Shaping a nanobody to the surface of an ABM domain

The surface that the nanobody covers combines a helical stretch with a neighboring strand, and it mixes exposed hydrophobic side chains with charged ones. It belongs to an ABM domain-containing protein from Alphaproteobacteria. All structures and binding effects described here are computed predictions rather than measurements.

Target sequence: MILIEGTVRIPPANLEKARGVMEQMIRASRAEAGCIDYAYSVDVLDPGLIRVNERWESREALAAHFKTAHMATWRSFFPELGITDRSLRLYEADPEPI

Starting nanobody: QVQLVESGGGVVQTGDSLMLSCTVSGHLSNIIRMGWFRQTPRKQREFVAAIVVDDDYTIYGNSVKGRFTVSRDNAKNMVYLRMNSLKPEDTAVYFCAVEQLLPETPRSGVIIFYWGQGTQVTVSS

Here is the predicted structure of the unmutated complex.
Amino acid sequence: MILIEGTVRIPPANLEKARGVMEQMIRASRAEAGCIDYAYSVDVLDPGLIRVNERWESREALAAHFKTAHMATWRSFFPELGITDRSLRLYEADPEPI
Amino acid sequence: QVQLVESGGGVVQTGDSLMLSCTVSGHLSNIIRMGWFRQTPRKQREFVAAIVVDDDYTIYGNSVKGRFTVSRDNAKNMVYLRMNSLKPEDTAVYFCAVEQLLPETPRSGVIIFYWGQGTQVTVSS
Repeated sequence: MILIEGTVRIPPANLEKARGVMEQMIRASRAEAGCIDYAYSVDVLDPGLIRVNERWESREALAAHFKTAHMATWRSFFPELGITDRSLRLYEADPEPI
Repeated sequence: QVQLVESGGGVVQTGDSLMLSCTVSGHLSNIIRMGWFRQTPRKQREFVAAIVVDDDYTIYGNSVKGRFTVSRDNAKNMVYLRMNSLKPEDTAVYFCAVEQLLPETPRSGVIIFYWGQGTQVTVSS
């Protein structure tokens, strides 16, 4: 399993205009083969911090995700939305239930 | 760090062709994707084209499919955008972009995204 996690910053004033494009990105990514989970979350204590969580079955599924137009389209909105300080990490991991 | 420098922009007429170049320099290991975006003063930045480094798979925005071609030269660390059948609607600042995975351990890494400064393309009617 591949885990991608991290954060991006957005000016809080831009959250409402970002909501539609984030929804489109999330819905399109969740429909991909090998997507286990795909989520953006606003931090309740820091409204300018968006937490990113993705889970992919394999590196092949993630490689296919990198080929999608919806991922490139989402990234094209970053300058006008003021999205900065991207800090994303990739892990190969096998999660255990707690 | 990765540094990106675009070139080849200019003023052309409707129906003309133009080729943009992007020089990619710095720490070039594990580049995942290279691509092009564009922006006008009144519109949000738009995805144009990308190439996946692993297998040279290409992706195009709907407004440019069939007219634009993205390619790269690995030996020169260059990525190109050939623009054919240009329209006034293609007038924009074009930005090169690169996505890199920097490994930290055999099983983890950092994902980094870089933009260039942009080059102007103006298509006269």

Residues are numbered sequentially along each chain, not by an antibody convention. In the starting model, the binder's CDR1, CDR2 and framework meet the target's helical region from Phe66 to Glu80, while CDR3 pairs with the strand from Leu88 to Glu92. Each round is compared with the baseline, the best design up to that point.

Round 1. Isoleucine in place of Val52 in CDR2, together with arginine in place of Pro103 in CDR3, appears to improve predicted binding greatly. Ile52 rests against the target's Lys67, as valine does. Proline has no stable contact, whereas Arg103 forms a salt bridge with the target's Glu92, despite lying near the like-charged Arg59. Elsewhere, the binder's Glu99 gains contact with Phe66, while some packing against Phe66, Ala69 and Ala72 is lost. The added reach at position 103 may help, but neither mutation is tested alone. Both enter the baseline.

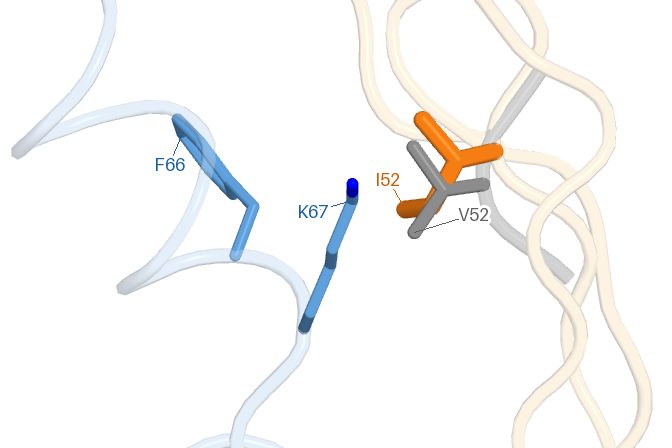
Isoleucine in place of Val52 beside Phe66 and Lys67, with the old side chain gray, the new one orange and the target's residues blue. Throughout, dashed lines are the polar contacts of just the one model drawn; a bond that most other predictions lack is treated as absent in the text.

Round 2. If the binder is given isoleucine in place of Ser108 in CDR3, it is expected to bind about as well as before. Both side chains lie against the target's Tyr91, so the extra hydrocarbon finds no new partner. Serine stays.

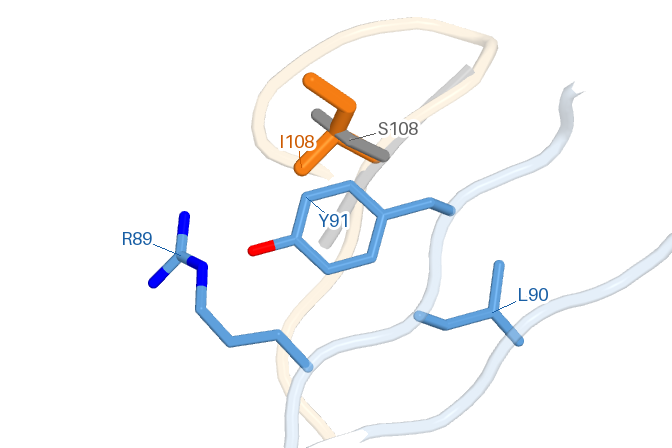
Isoleucine in place of Ser108, with the target's Arg89, Leu90 and Tyr91.

Round 3. With tryptophan in place of both Tyr57 in CDR2 and Gly109 in CDR3, the modelled complex seems far more loosely bound. Trp57 still meets the target's Lys67. Trp109 keeps glycine's backbone hydrogen bond to Leu90 and adds packing against the target's Arg59, Leu90 and Glu92, but the binder's Arg103 loses its salt bridge to Glu92. The large ring may crowd Arg103 out, although either mutation could be responsible for the decline. Neither is kept.

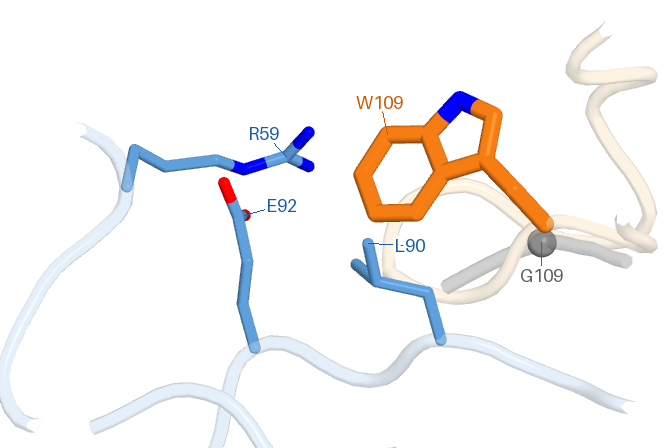
Tryptophan in place of Gly109, with the target's Arg59, Leu90 and Glu92.

Round 4. Leucine in place of Ile111 in CDR3 appears to improve binding in the prediction. Both residues touch the target's Ile4 and make a backbone hydrogen bond with Leu88, but the side chain's other partner changes from Leu90 to Leu88. The binder's Arg33 also ceases to lie close to the target's Arg75. Leucine branches farther from the backbone and may fit this hydrophobic patch more comfortably, and reduced charge repulsion may contribute. Leu111 joins the baseline.

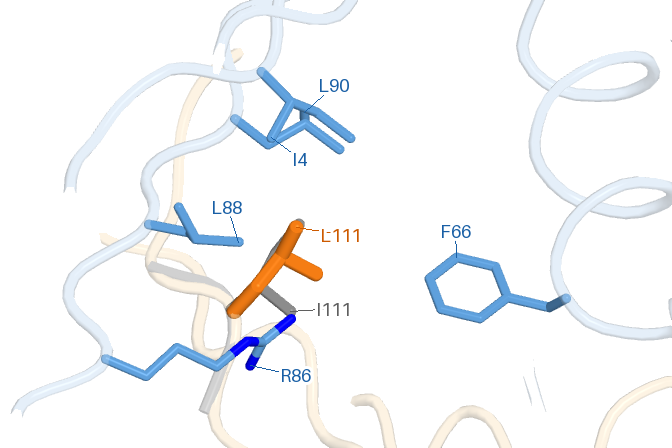
Leucine in place of Ile111, with the target's Ile4, Phe66, Arg86, Leu88 and Leu90.

Round 5. If the binder is given glutamine in place of Tyr57, it is predicted to bind far worse. Tyrosine lies against the target's Lys67, whereas the variant cannot be placed reliably on the target at all. A flat ring can support the hydrocarbon stem of a lysine, and a flexible, polar glutamine is probably a poor substitute. Tyrosine stays.

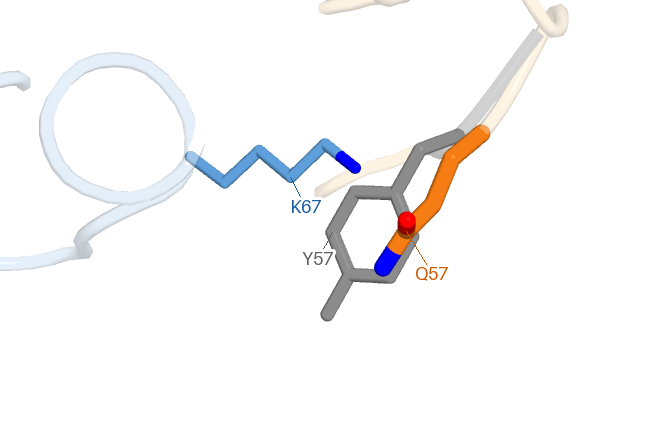
Glutamine in place of Tyr57 near the target's Lys67, with the variant laid onto the earlier design's pose.

Round 6. With lysine in place of Arg103 and arginine in place of Gly109, the predicted complex seems much more loosely bound. The binder adopts a different pose. Lys103 has no lasting contact, so the bridge to the target's Glu92 is gone. Position 109 exchanges its backbone hydrogen bond to Leu90 for one to Arg86, which brings two positive side chains together. The original strand pairing seems disrupted, though the two mutations cannot be judged separately. Both are discarded.

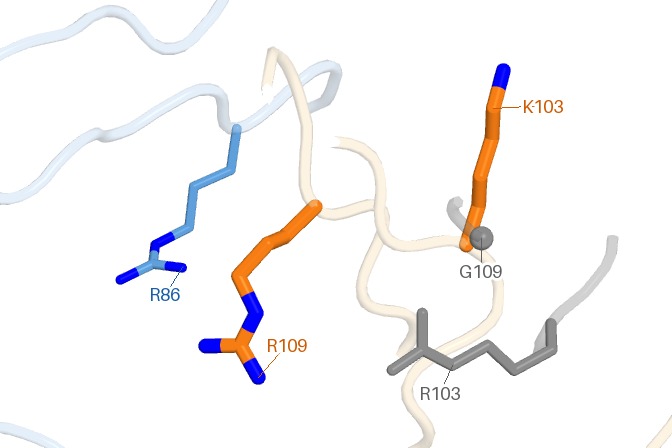
Arginine in place of Gly109 and lysine in place of Arg103, with the target's Arg86 and the old binder laid onto the new pose.

Round 7. Leucine in place of Gly109 appears to impair predicted binding severely. Glycine hydrogen-bonds through its backbone to the target's Leu90, but the leucine variant has no dependable bound arrangement. All three replacements tried here occur in much poorer designs, and this one acts alone. The strand pairing probably needs glycine's small size or backbone freedom, and Gly109 is retained.

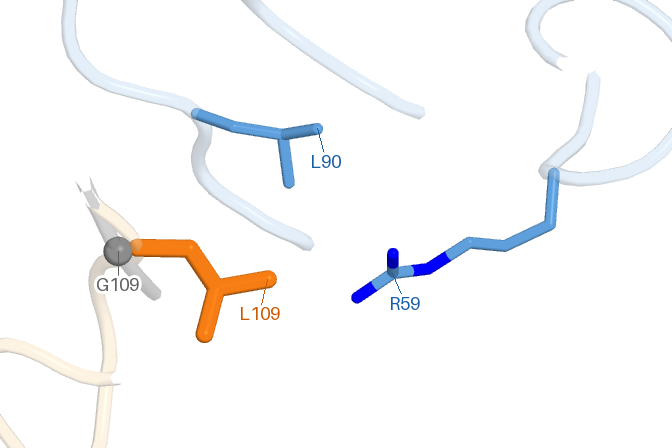
Leucine in place of Gly109, with the target's Arg59 and Leu90.

Round 8. If the binder is given asparagine in place of Asp55 in CDR2 and leucine in place of Phe113 in CDR3, it is expected to bind much worse. Aspartate forms a salt bridge with the target's Lys67, which neutral asparagine only grazes. Leu113 still meets the target's Arg75, but has no aromatic face to offer its charged group. The binder's Arg33 also returns to the vicinity of Arg75, and Glu99 loses contact with Phe66. Either mutation could account for the loss, and neither is kept.

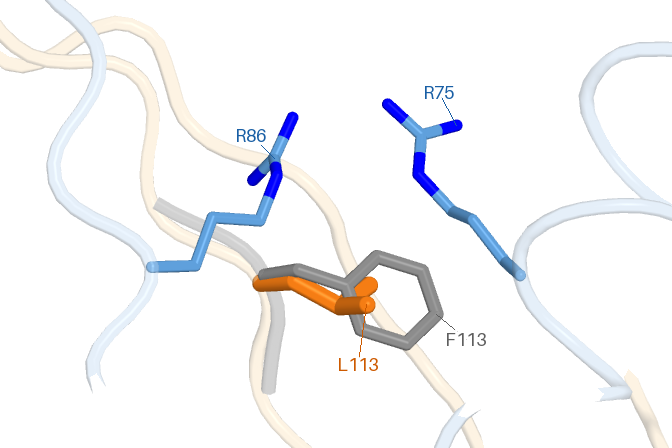
Leucine in place of Phe113, with the target's Arg75 and Arg86.

Round 9. With tryptophan in place of Arg33 in CDR1, the modelled complex seems more tightly bound. Arginine donates a hydrogen bond to the backbone of the target's Phe66, whereas tryptophan only brushes Phe66 and Arg75. The binder's Glu99 also loses its packing against Phe66, so the contacts do not explain the gain. One possibility is that removing a positive charge suits a surface that already carries Lys67 and Arg75. Trp33 enters the baseline.

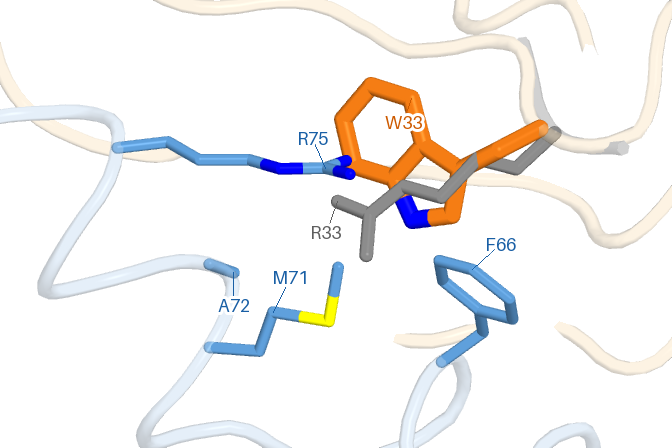
Tryptophan in place of Arg33, with the target's Phe66, Met71, Ala72 and Arg75.

Round 10. Tryptophan in place of Glu99 in CDR3 appears to impair binding greatly in the model. Glutamate forms salt bridges with the target's Arg75 and Arg86. Tryptophan gives up both and instead lies against Phe66, Met71 and Arg75. The added packing probably cannot make up for leaving two arginines without their counter-charge. Glutamate stays.

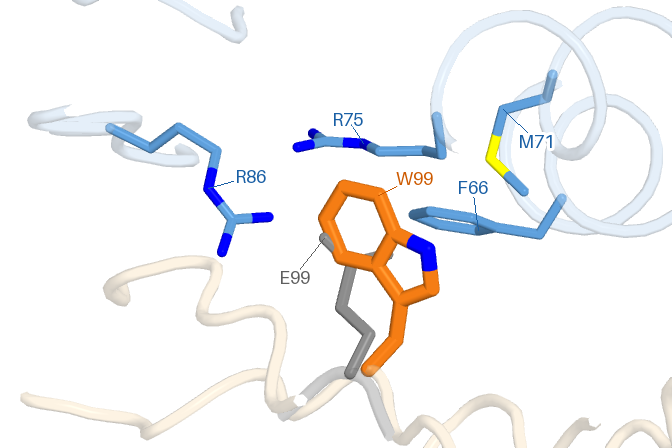
Tryptophan in place of Glu99, with the target's Phe66, Met71, Arg75 and Arg86.

Round 11. If the binder is given glutamate in place of Val110 in CDR3, its predicted binding is essentially unchanged. Valine rests on the target's Arg89, while glutamate makes only glancing contact with Leu88 and Arg89. The binder's neighboring Leu111 gains a backbone hydrogen bond to Arg86 and loses its packing against Leu88. These small changes may offset one another, and valine is kept.

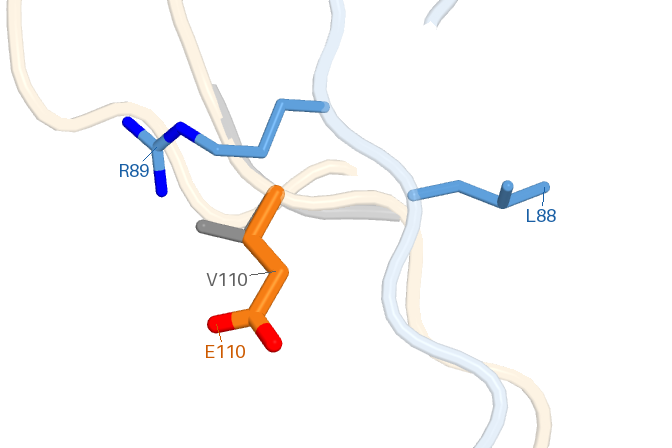
Glutamate in place of Val110, with the target's Leu88 and Arg89.

Round 12. With aspartate in place of Val110, the computed complex seems just as tightly bound. The shorter acid replaces valine's packing with a salt bridge to the target's Arg89, and Leu111 makes the same exchange as in the previous round. A surface salt bridge often gains little, because both partners must give up water, and Arg89 already has a partner in the binder's Glu104. Valine again stays.

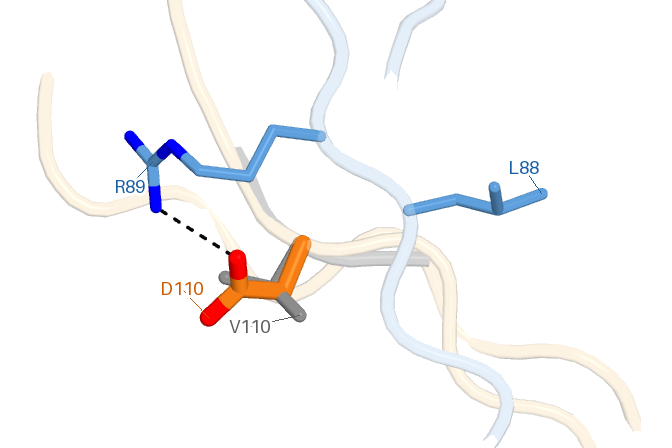
Aspartate in place of Val110, with the target's Leu88 and Arg89.

Round 13. Leucine in place of Tyr57 appears to impair predicted binding. Leucine still touches the target's Lys67, but the binder's Ile52 loses contact with Phe66, while Trp33 settles against Arg75. Hydrophobic character alone seems insufficient here, perhaps because a branched side chain supports the lysine less well than a ring does. The mutation is dropped.

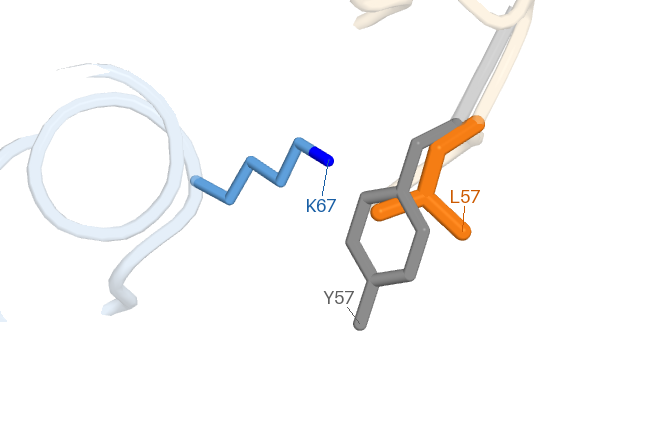
Leucine in place of Tyr57, with the target's Lys67.

Round 14. If the binder is given tryptophan in place of Arg103, it is expected to bind about equally well. The salt bridge with the target's Glu92 disappears, but so does the unfavorable approach to Arg59, and the ring lies against Arg59 and Leu90. The bridge therefore seems replaceable by packing. Arginine remains in the baseline.

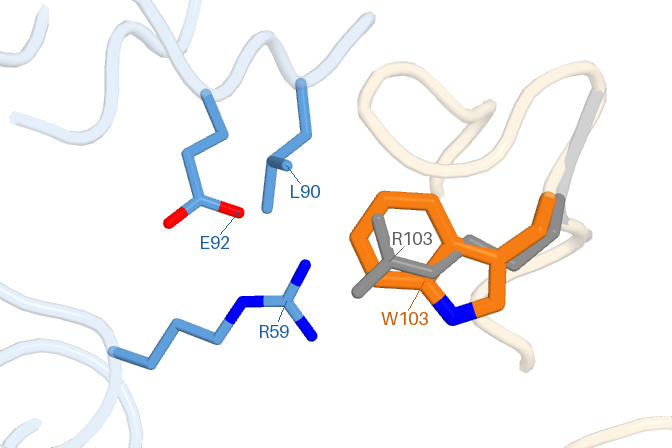
Tryptophan in place of Arg103, with the target's Arg59, Leu90 and Glu92.

Round 15. With arginine in place of Glu99, the complex is predicted to be far more loosely bound. No convincing pose emerges. The mutation puts a positive charge where glutamate bridges the target's Arg75 and Arg86, presumably turning attraction into repulsion. Together with round 10, this points to a need for negative charge, and Glu99 is retained.

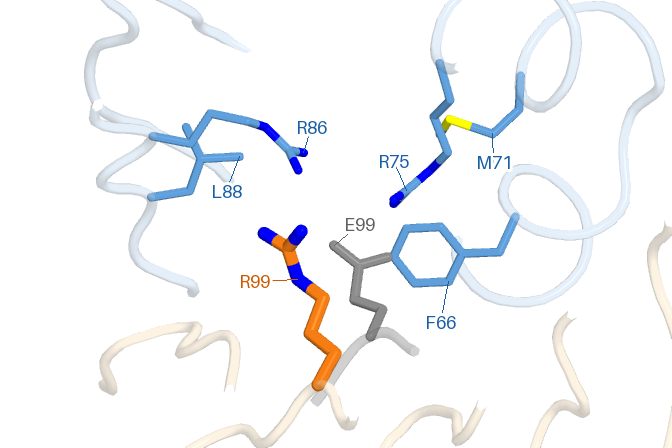
Arginine in place of Glu99, with the target's Phe66, Met71, Arg75, Arg86 and Leu88.

Round 16. Phenylalanine in place of Tyr57 appears to have no appreciable effect on predicted binding. The ring meets the target's Lys67 as before, although the binder's Leu111 loses its packing against Leu88. Set beside the glutamine and leucine variants, this suggests that the aromatic ring matters and the hydroxyl is dispensable. Tyrosine stays.

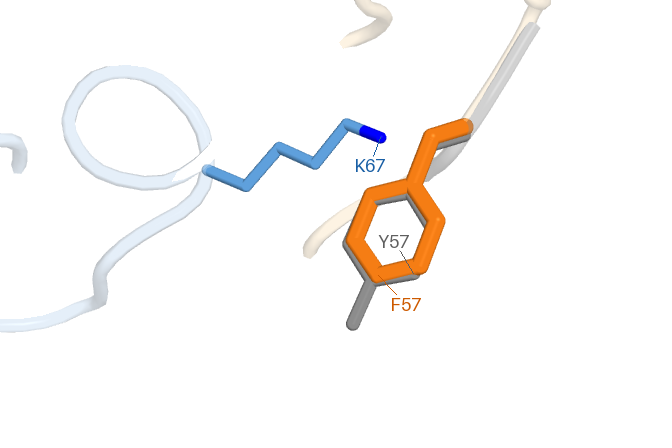
Phenylalanine in place of Tyr57, with the target's Lys67.

Round 17. If the binder is given threonine in place of Ser108, it is expected to bind much as before. Threonine lies against the target's Tyr91, as serine and isoleucine do, so this contact seems indifferent to modest changes in size and polarity. Serine is kept.

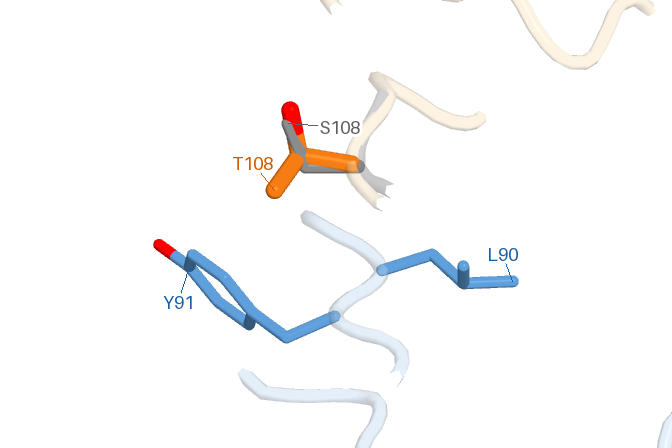
Threonine in place of Ser108, with the target's Leu90 and Tyr91.

Round 18. With tyrosine in place of Arg107 in CDR3, the modelled complex seems about as tightly bound. Arginine's additional hydrogen bond to the backbone of the target's Glu92 is lost, but the packing and the backbone-to-backbone bond with that residue persist. The main chain probably does much of the work here. The baseline is unchanged.

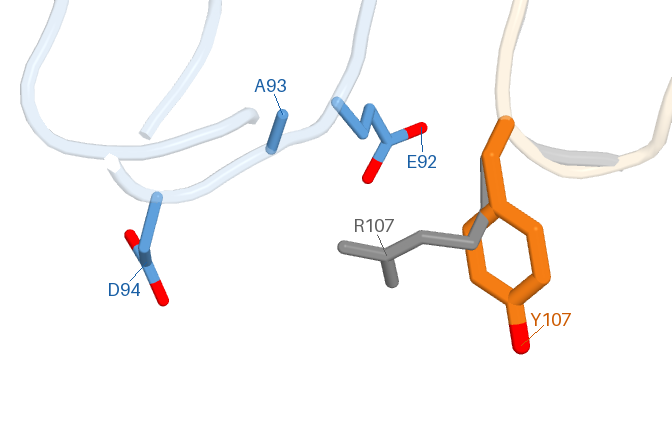
Tyrosine in place of Arg107, with the target's Glu92, Ala93 and Asp94.

The best design is the one reached in round 9, which carries Trp33, Ile52, Arg103 and Leu111. Its interface is modelled with confidence, and it is predicted to bind far better than the starting nanobody.

Final nanobody: QVQLVESGGGVVQTGDSLMLSCTVSGHLSNIIWMGWFRQTPRKQREFVAAIIVDDDYTIYGNSVKGRFTVSRDNAKNMVYLRMNSLKPEDTAVYFCAVEQLLRETPRSGVLIFYWGQGTQVTVSS

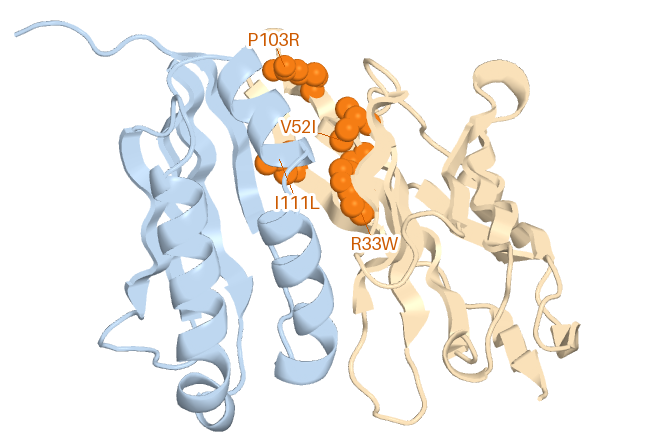
The whole final complex, with the target pale blue, the binder pale orange and the side chains that differ from the start as orange spheres.

Against this target, the predictions favor a CDR3 that pairs through binder positions 107, 109 and 111 with the backbone of Glu92, Leu90 and Leu88. Position 109 does best as glycine, and leucine is preferred to isoleucine at 111, beside the target's Ile4. The target's positive residues call for an acid at binder position 99, facing Arg75 and Arg86, and for tyrosine or phenylalanine at 57, against Lys67. Asp55 and Phe113 are worth preserving, although they are tested only together. Tryptophan is favored over arginine at 33, and either serves at 103, while positions 107, 108 and 110 tolerate the substitutions tried without gaining from them. The changes to avoid are bulk at 109, loss of the aromatic ring at 57, and removal or reversal of the charge at 99.